Scientist: The target is a bacterial mycothiol acetyltransferase: MAGYTIRLIATHDVAGNQVWIQRAVLRDLPPIARLQRRCFPDGQAYGLVTLLVLYWWPSVEILVARIGERLAGCVVGDVHRSQGRVLNLCVAPEFRRQGIGAALLDAIEQVLPAEQFTLMVEDKNAGAQELYRRFGYLPVSELRHYYGRNRHGILMQKRRSDRTSW

The starting design is an 83-residue minibinder: DDEEFYEELKEFLKEMGISEEEGELVVDLLKNGDFGDDFEKEILEEFKKLIKKFKESDDEEEKEKIKKELEKLLENFIEKLIQ

A model of the two together, with the target as the first chain:
């Protein structure tokens, strides 16, 4: 218990549940890896080794969304050459469409010390693209086969001042 | 043997300023971890080689070079991950 309030980024009331957005601690990494596999069955999932590297890497932030003891979602971002990057965002299937992805996105943008943000999203992931557009992200290019054969990436960017209400 | 690696890893983490409690937790996580892809397995094998080299070094200058090699390995890993 003693470390949780120091890590707390935000709280939200989402669909009648109080959602806690917190910085990840080392013990969170195995549950995050399992969540990743559920969210990205086709090769985008971060495993435990990747999460350990990211956890200790300077300028990387790993945030989690919790409802009670349950891990509902995760976001990973960094700052590279003064650009904030949202590297990975996932919400457990049973918690989707309840605003948790928006809460995580808002929190990662708040903690990254950057004025411009970028992310990559699969061209067929309309739900994620809609979320990002609401936050002021706009498509700037397509990278063919970025996620594999016929799975294209859409690079999206925004300035911090372009944020839309969610 | 993986037990030798885990002991070498704990000593390396201690040298890097990681608490004994966190070091033991990292070892527990790796022992029980599910390593699902070849990318992570490949980076882990390179990491193991450098940790062994670090333990076998008696020279502080050589240890510093190995730390820089580890930083480069991890930096390249992250670049490939994000690319």
């Amino acid at each position: 218990m003693a470390g949780y309030t120091i890590r707390l980024i935000a709280t939200h009331d989402v669909a009648g549940n109080q959602v806690w957005i917190q910085r990840a601690v080392l013990r969170d990494l195995p549950p995050i890896a399992r969540l990743q596999r559920r969210c990205f069955p086709d090769g985008q999932a971060y495993g435990l080794v990747t999460l350990l590297v990211l956890y200790w890497w300077p300028s990387v932030e790993i945030l989690v969304a919790r409802i009670g003891e349950r891990l509902a979602g995760c976001v990973v971002g960094d700052v590279h050459r003064s650009q904030g990057r949202v590297l990975n965002l996932c919400v457990a299937p049973e918690f989707r469409r309840q605003g948790i992805g928006a809460a995580l996105l808002d929190a990662i943008e708040q903690v990254l010390p950057a004025e411009q943000f970028t992310l990559m999203v699969e061209d067929k992931n309309a739900g994620a693209q809609e979320l990002y557009r609401r936050f002021g992200y706009l498509p700037v290019s397509e990278l063919r086969h970025y996620y594999g054969r016929n799975r294209h990436g859409i690079l999206m960017q925004k300035r911090r001042s372009d944020r839309t209400s969610w | 043997d993986d037990e030798e690696f885990y002991e070498e890893l704990k000593e390396f983490l201690k040298e890097m300023g990681i608490s004994e409690e966190e070091g033991e937790l990292v070892v527990d996580l790796l022992k029980n971890g599910d390593f699902g892809d070849d990318f992570e397995k490949e980076i882990l094998e390179e990491f193991k080689k450098l940790i062994k080299k670090f333990k076998e070094s008696d020279d502080e200058e050589e240890k510093e070079k190995i730390k820089k090699e580890l930083e480069k390995l991890l930096e390249n890993f992250i670049e490939k991950l994000i690319q």

How does it sit?

Colleague: The binder's second helix lies against target L26, R27, P30, L52 and W56, and its fourth against target T50, V53, L54 and W57. Between them, binder E40 hydrogen-bonds to the target's T50 side chain and the backbone of G47 and T50. The binder's tail reaches target R85, L87 and Y146. These structures and all effects on binding are computed, so they are presumably reasonable guesses, not measurements.

Scientist: Take that as the reference, our running best. What does the binder swap I78L do?

Colleague: It ranks about level, so the reference stays. Either side chain rests on target V53, L54 and W57 from the fourth helix, suggesting this greasy patch accepts both shapes. Binder Q83 loses its backbone hydrogen bond to target Y146, at no evident cost.

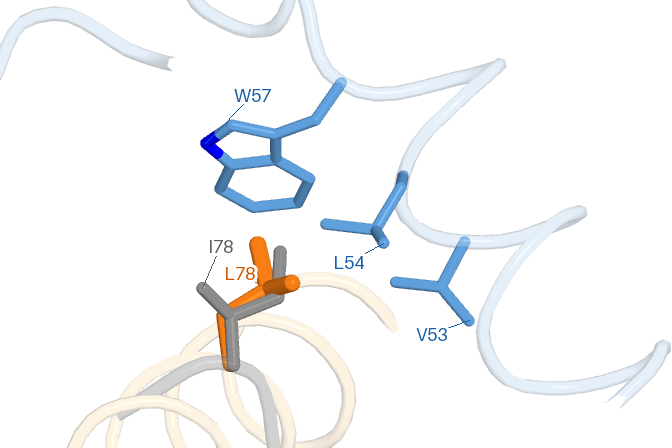
I78L beside target V53, L54 and W57, with the old side chain gray, the new one orange and target residues blue. The close-ups each come from a single predicted structure, whose polar contacts are dashed; some don't hold up in repeat predictions, and the text doesn't count them.

Scientist: And E40Q, in the third helix?

Colleague: That is predicted to diminish binding, and the candidate has no reliable placement. Glutamate's two oxygens accept hydrogen bonds around target G47 and T50, where a helix begins and backbone NH groups want partners. Glutamine lacks the charge and one acceptor, which probably weakens that grip.

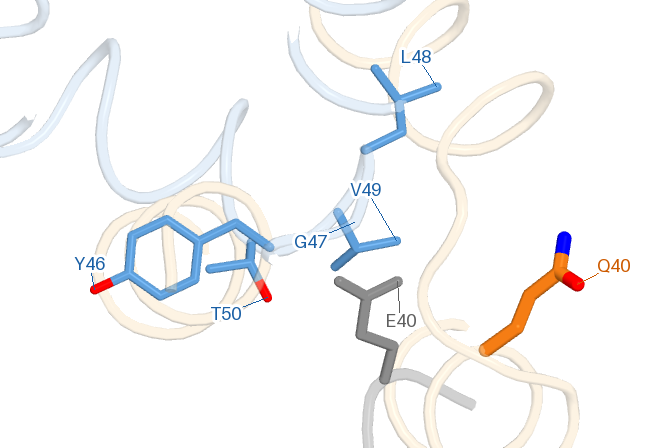
E40Q laid onto the earlier pose, with target G47, V49 and T50.

Scientist: What about E22R+L25W?

Colleague: The pair scores below the reference, and its position on the target is uncertain. Both original second-helix residues touch target L26, and binder L25 also meets target R27. Arginine reverses a charge near that positive residue and tryptophan adds bulk, but either could be responsible.

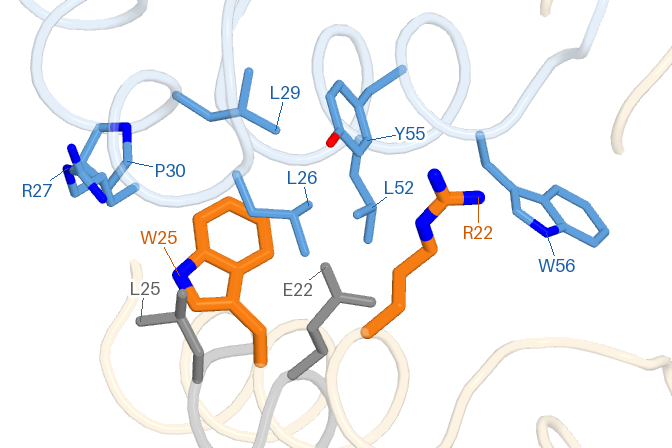
E22R+L25W near target L26, R27 and W56.

Scientist: How does Q83R fare, at the binder's C-terminus?

Colleague: It is predicted to boost binding and becomes the reference. The backbone hydrogen bond to target Y146 remains, and arginine now also leans against that tyrosine. Its long chain and flat, charged tip suit aromatic neighbors, which may explain the gain.

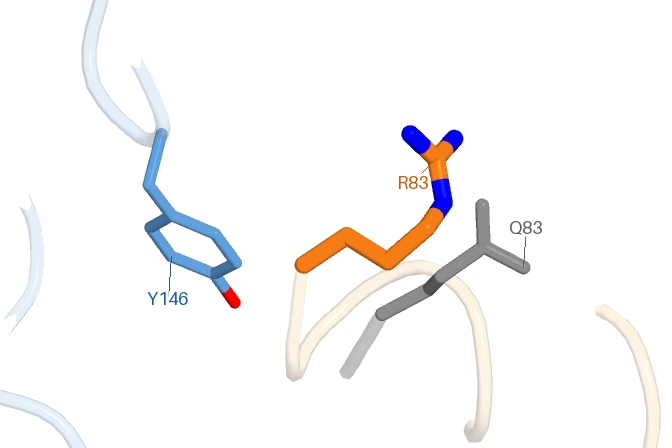
Q83R beside target Y146.

Scientist: With R83 in place, what does I43F do?

Colleague: This candidate ranks far higher and takes over as the reference. Isoleucine only grazes target V49 from the third helix, whereas phenylalanine covers both V49 and V53. Burying more hydrophobic surface seems to outweigh the losses: binder L29 leaves target L26, and binder E79 gives up its polar links to target H80 and R85.

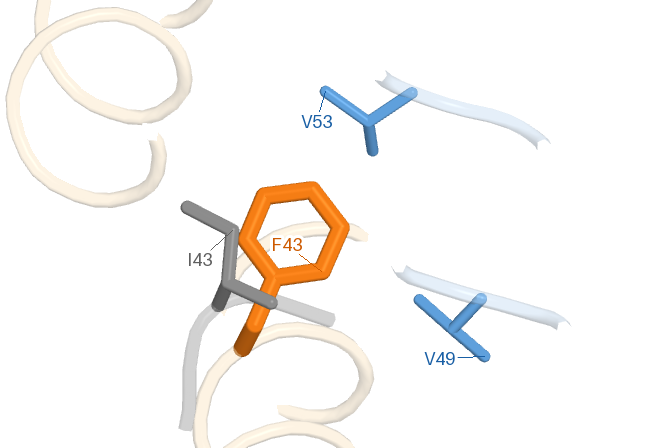
I43F with target V49 and V53.

Scientist: Then L30K, in the second helix?

Colleague: It is predicted to destabilize the complex severely, leaving no trustworthy pose. Binder L30 sits against target L52, and lysine would presumably bring an unpartnered charge into that oily contact.

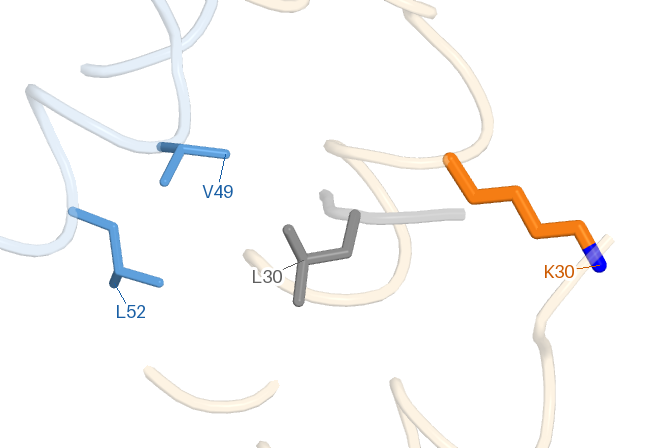
L30K near target V49 and L52.

Scientist: What happens with E40L+F77L?

Colleague: It scores far below the reference and cannot be placed with confidence. Leucine at binder position 40 cannot make glutamate's hydrogen bonds, while at 77 it replaces a ring lying on target T50 and V53. Both may hurt, and this candidate doesn't separate them.

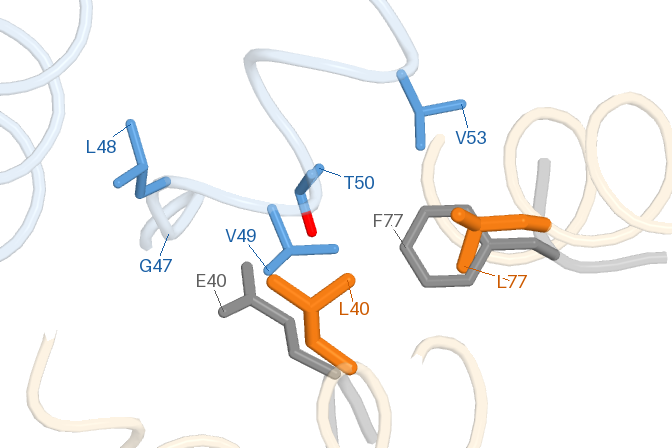
E40L+F77L laid onto the earlier pose, with target G47, T50 and V53.

Scientist: And L74Y, in the fourth helix?

Colleague: It ranks lower. Tyrosine touches target V53 and W57 just as leucine does. Elsewhere, binder I18 loses target W56 and binder L29 regains target L26. The larger ring may nudge the binder, but the contacts offer no clear explanation.

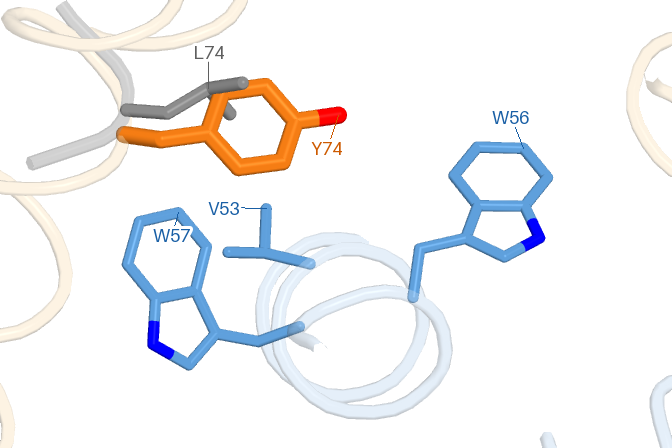
L74Y beside target V53, W56 and W57.

Scientist: How about E40V+E75I?

Colleague: Predicted binding is greatly diminished, and no dependable pose emerges. Valine removes the hydrogen bonds to target G47 and T50, and isoleucine replaces a glutamate resting on target W57. Given E40Q, I suspect position 40, though E75I has no separate test.

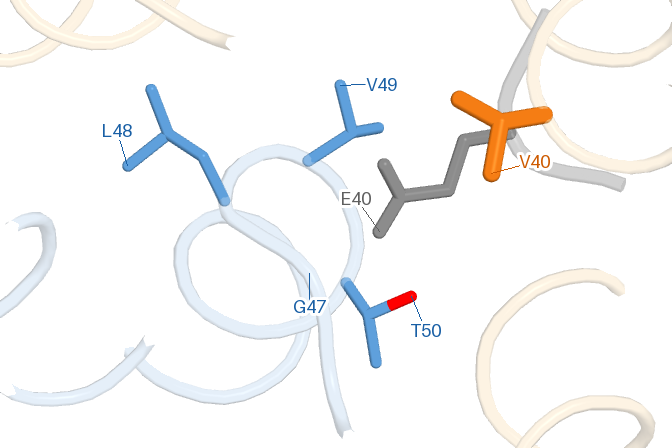
E40V laid onto the earlier pose, with target G47, V49 and T50.

Scientist: What does L81F do, in the tail?

Colleague: It scores about the same, so leucine stays. The ring keeps target Y46 and T50 but loses L54, while binder I82 gains a backbone hydrogen bond to target R85. Those changes may offset each other.

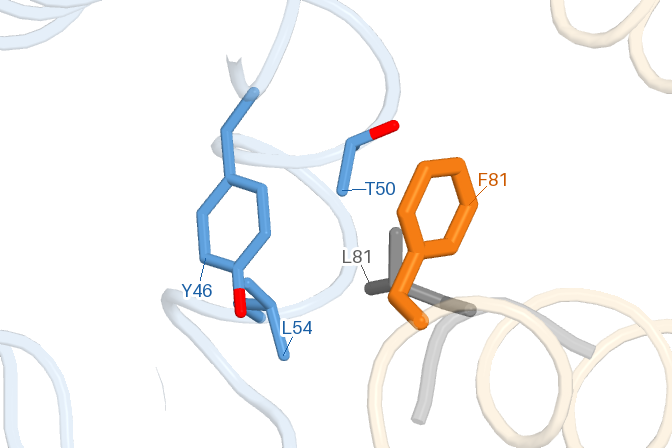
L81F with target Y46, T50 and L54.

Scientist: And F77V?

Colleague: That ranks far lower. Phenylalanine spans target T50 and V53 from the fourth helix, while valine reaches only V53. The short, branched side chain probably leaves a gap, and it also suits helices poorly.

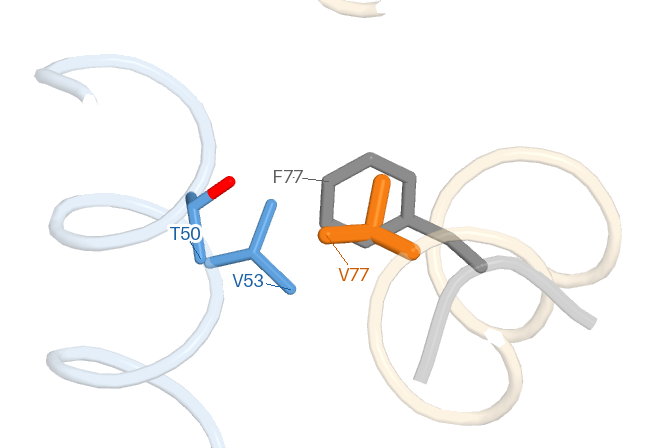
F77V beside target T50 and V53.

Scientist: What about F43K+L81A?

Colleague: Together they are predicted to destabilize the complex greatly. Lysine keeps target V49 and hydrogen-bonds to T50, but loses V53. Alanine retains only target Y46, adding a backbone hydrogen bond there. Binder F77 also comes away from the target, and binder E40's backbone partner shifts from target G47 to V49. New polar contacts, including a salt bridge from binder D34 to target R37, apparently cannot replace the lost packing.

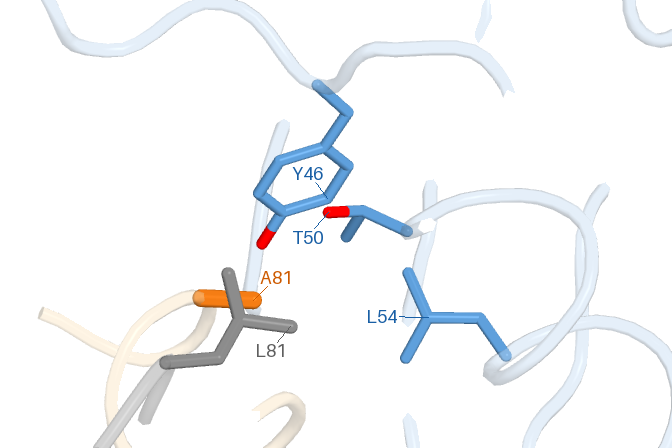
L81A with target Y46, T50 and L54.

Scientist: How does E40R do?

Colleague: It falls far below the reference, with no convincing placement. Arginine donates hydrogen bonds where the target's G47 and T50 backbone needs an acceptor, and its positive charge likely suits the start of a helix badly.

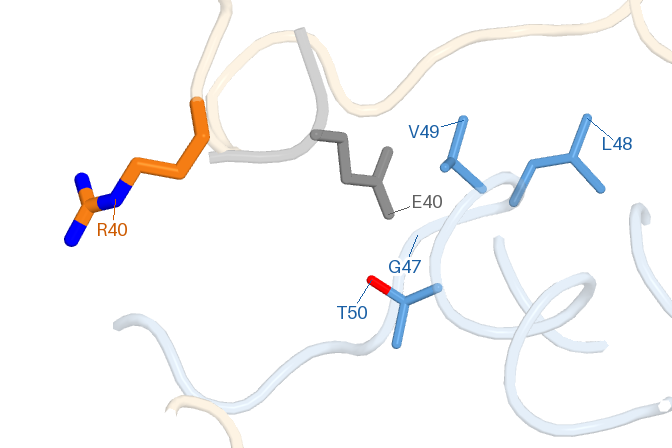
E40R laid onto the earlier pose, with target G47, V49 and T50.

Scientist: And L29V, in the second helix?

Colleague: It is predicted to diminish binding sharply, and the pose becomes uncertain. In the reference, this leucine touches target P30. Valine may fall short of it or unsettle the binder's helix, though that single contact hardly explains so large a drop.

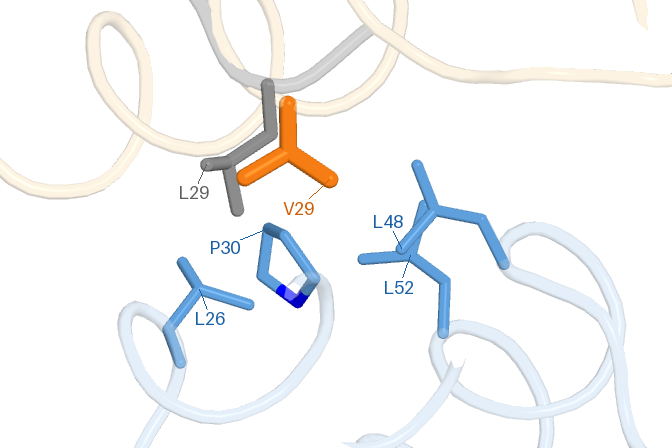
L29V near target L26, P30 and L52.

Scientist: What does L30F do?

Colleague: The candidate scores far below the reference. Phenylalanine still meets target L52, but binder I18 loses target W56 as binder L29 picks up target L26. Since lysine also fares poorly here, the site seems to need leucine's shape as well as its hydrophobicity.

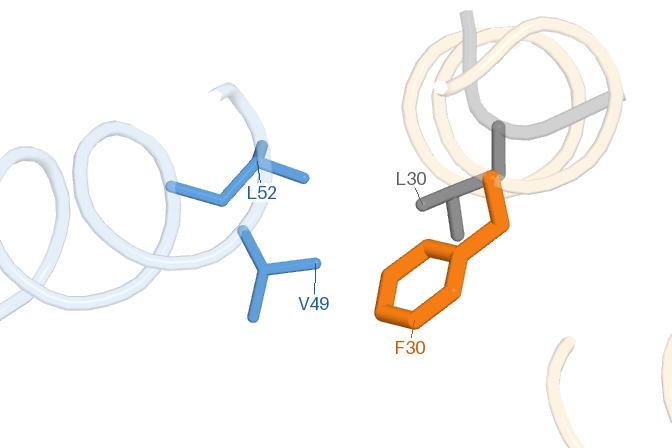
L30F beside target V49 and L52.

Scientist: And E40K?

Colleague: It ranks far lower, without a credible pose. Lysine cannot accept the hydrogen bonds from target G47 and T50. Amide, hydrophobic and positive replacements all lose ground, which points to a need for the carboxylate.

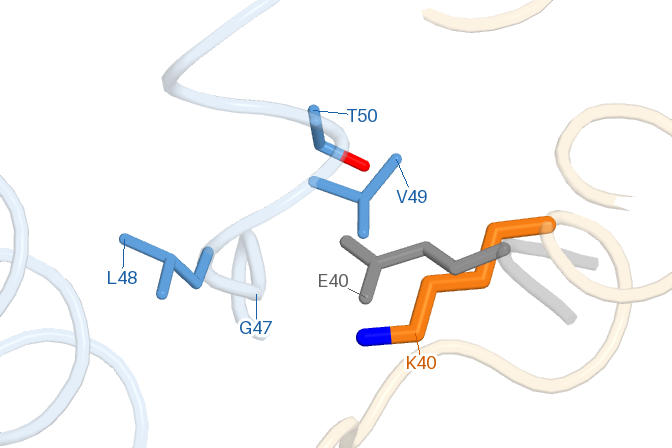
E40K near target G47, V49 and T50.

Scientist: What happens with F35H+F43T?

Colleague: Predicted binding is much diminished. Both phenylalanines cover target V49. Histidine, in the loop before the third helix, only brushes it, and threonine makes no lasting target contact. Binder E40 loses its bond to the target's T50 backbone and binder I18 leaves target W56, although binder E79 regains its salt bridge to target R85. Uncovering V49 and V53 is a plausible cause, but neither swap can be singled out.

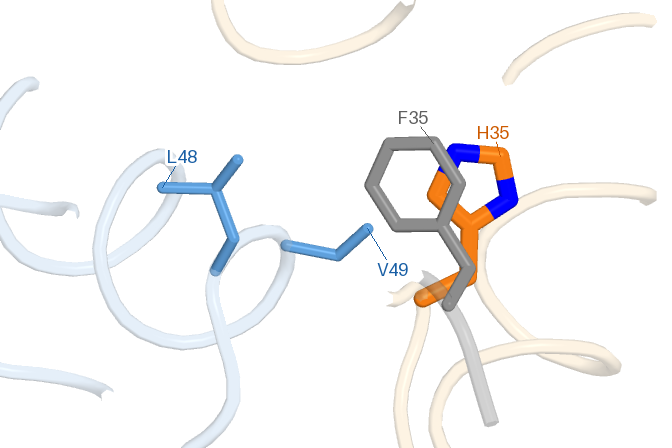
F35H near target L48 and V49.

Scientist: How about I18V+V26T?

Colleague: That is predicted to stabilize the complex, and it becomes the reference. Binder V18, in a loop, keeps the contact with target W56. In the second helix, threonine trades valine's packing on target L26, L52 and W56 for a hydrogen bond to W56. Binder E22 now reaches target W56, and binder L29 adds target L26 and L52, while binder I82 loses target L87. The hydrogen bond and repacking may both help, but the credit belongs to the pair.

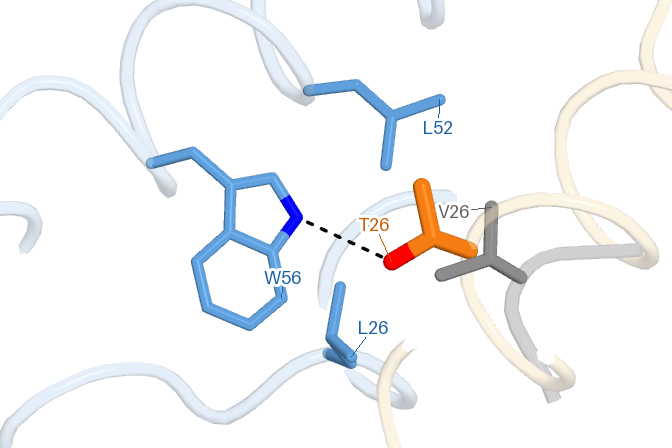
V26T with target L26, L52 and W56.

Scientist: Which design comes out best overall?

Colleague: The one carrying I18V+V26T+I43F+Q83R. It ranks far higher than the start, and its interface is predicted with confidence: DDEEFYEELKEFLKEMGVSEEEGELTVDLLKNGDFGDDFEKEFLEEFKKLIKKFKESDDEEEKEKIKKELEKLLENFIEKLIR

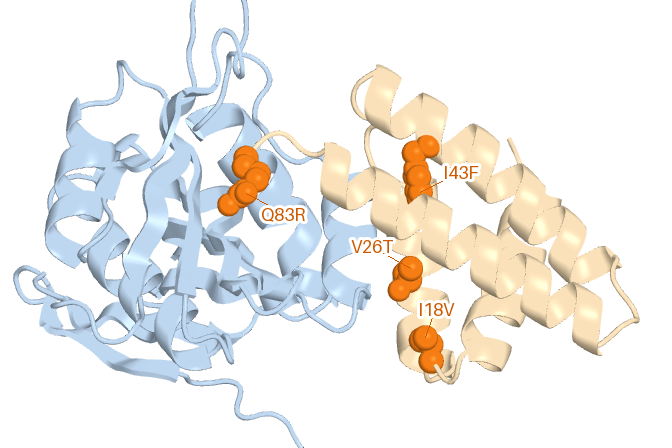
The final complex, with the target pale blue, the binder pale orange and side chains that differ from the start as orange spheres.

Scientist: So what does this target want from a binder?

Colleague: The predictions favor a glutamate at binder position 40, hydrogen-bonded to target G47 and T50, with hydrophobic packing around it. Phenylalanines at binder 43 and 77 cover target V49, T50 and V53, and leucines suit binder 29, 30 and 74. Binder 78 accepts isoleucine or leucine, and 81 leucine or phenylalanine. Toward the edges, the predictions favor binder R83 against target Y146, and binder V18 together with T26 against target W56.

They argue against replacing binder E40, shortening binder L29 or F77, putting a charge at binder 30, or placing the tested aromatic rings at 30 or 74. The largest predicted gain comes from a ring that reaches more of the target's hydrophobic surface, while rings that merely repeat a leucine's contacts rank lower.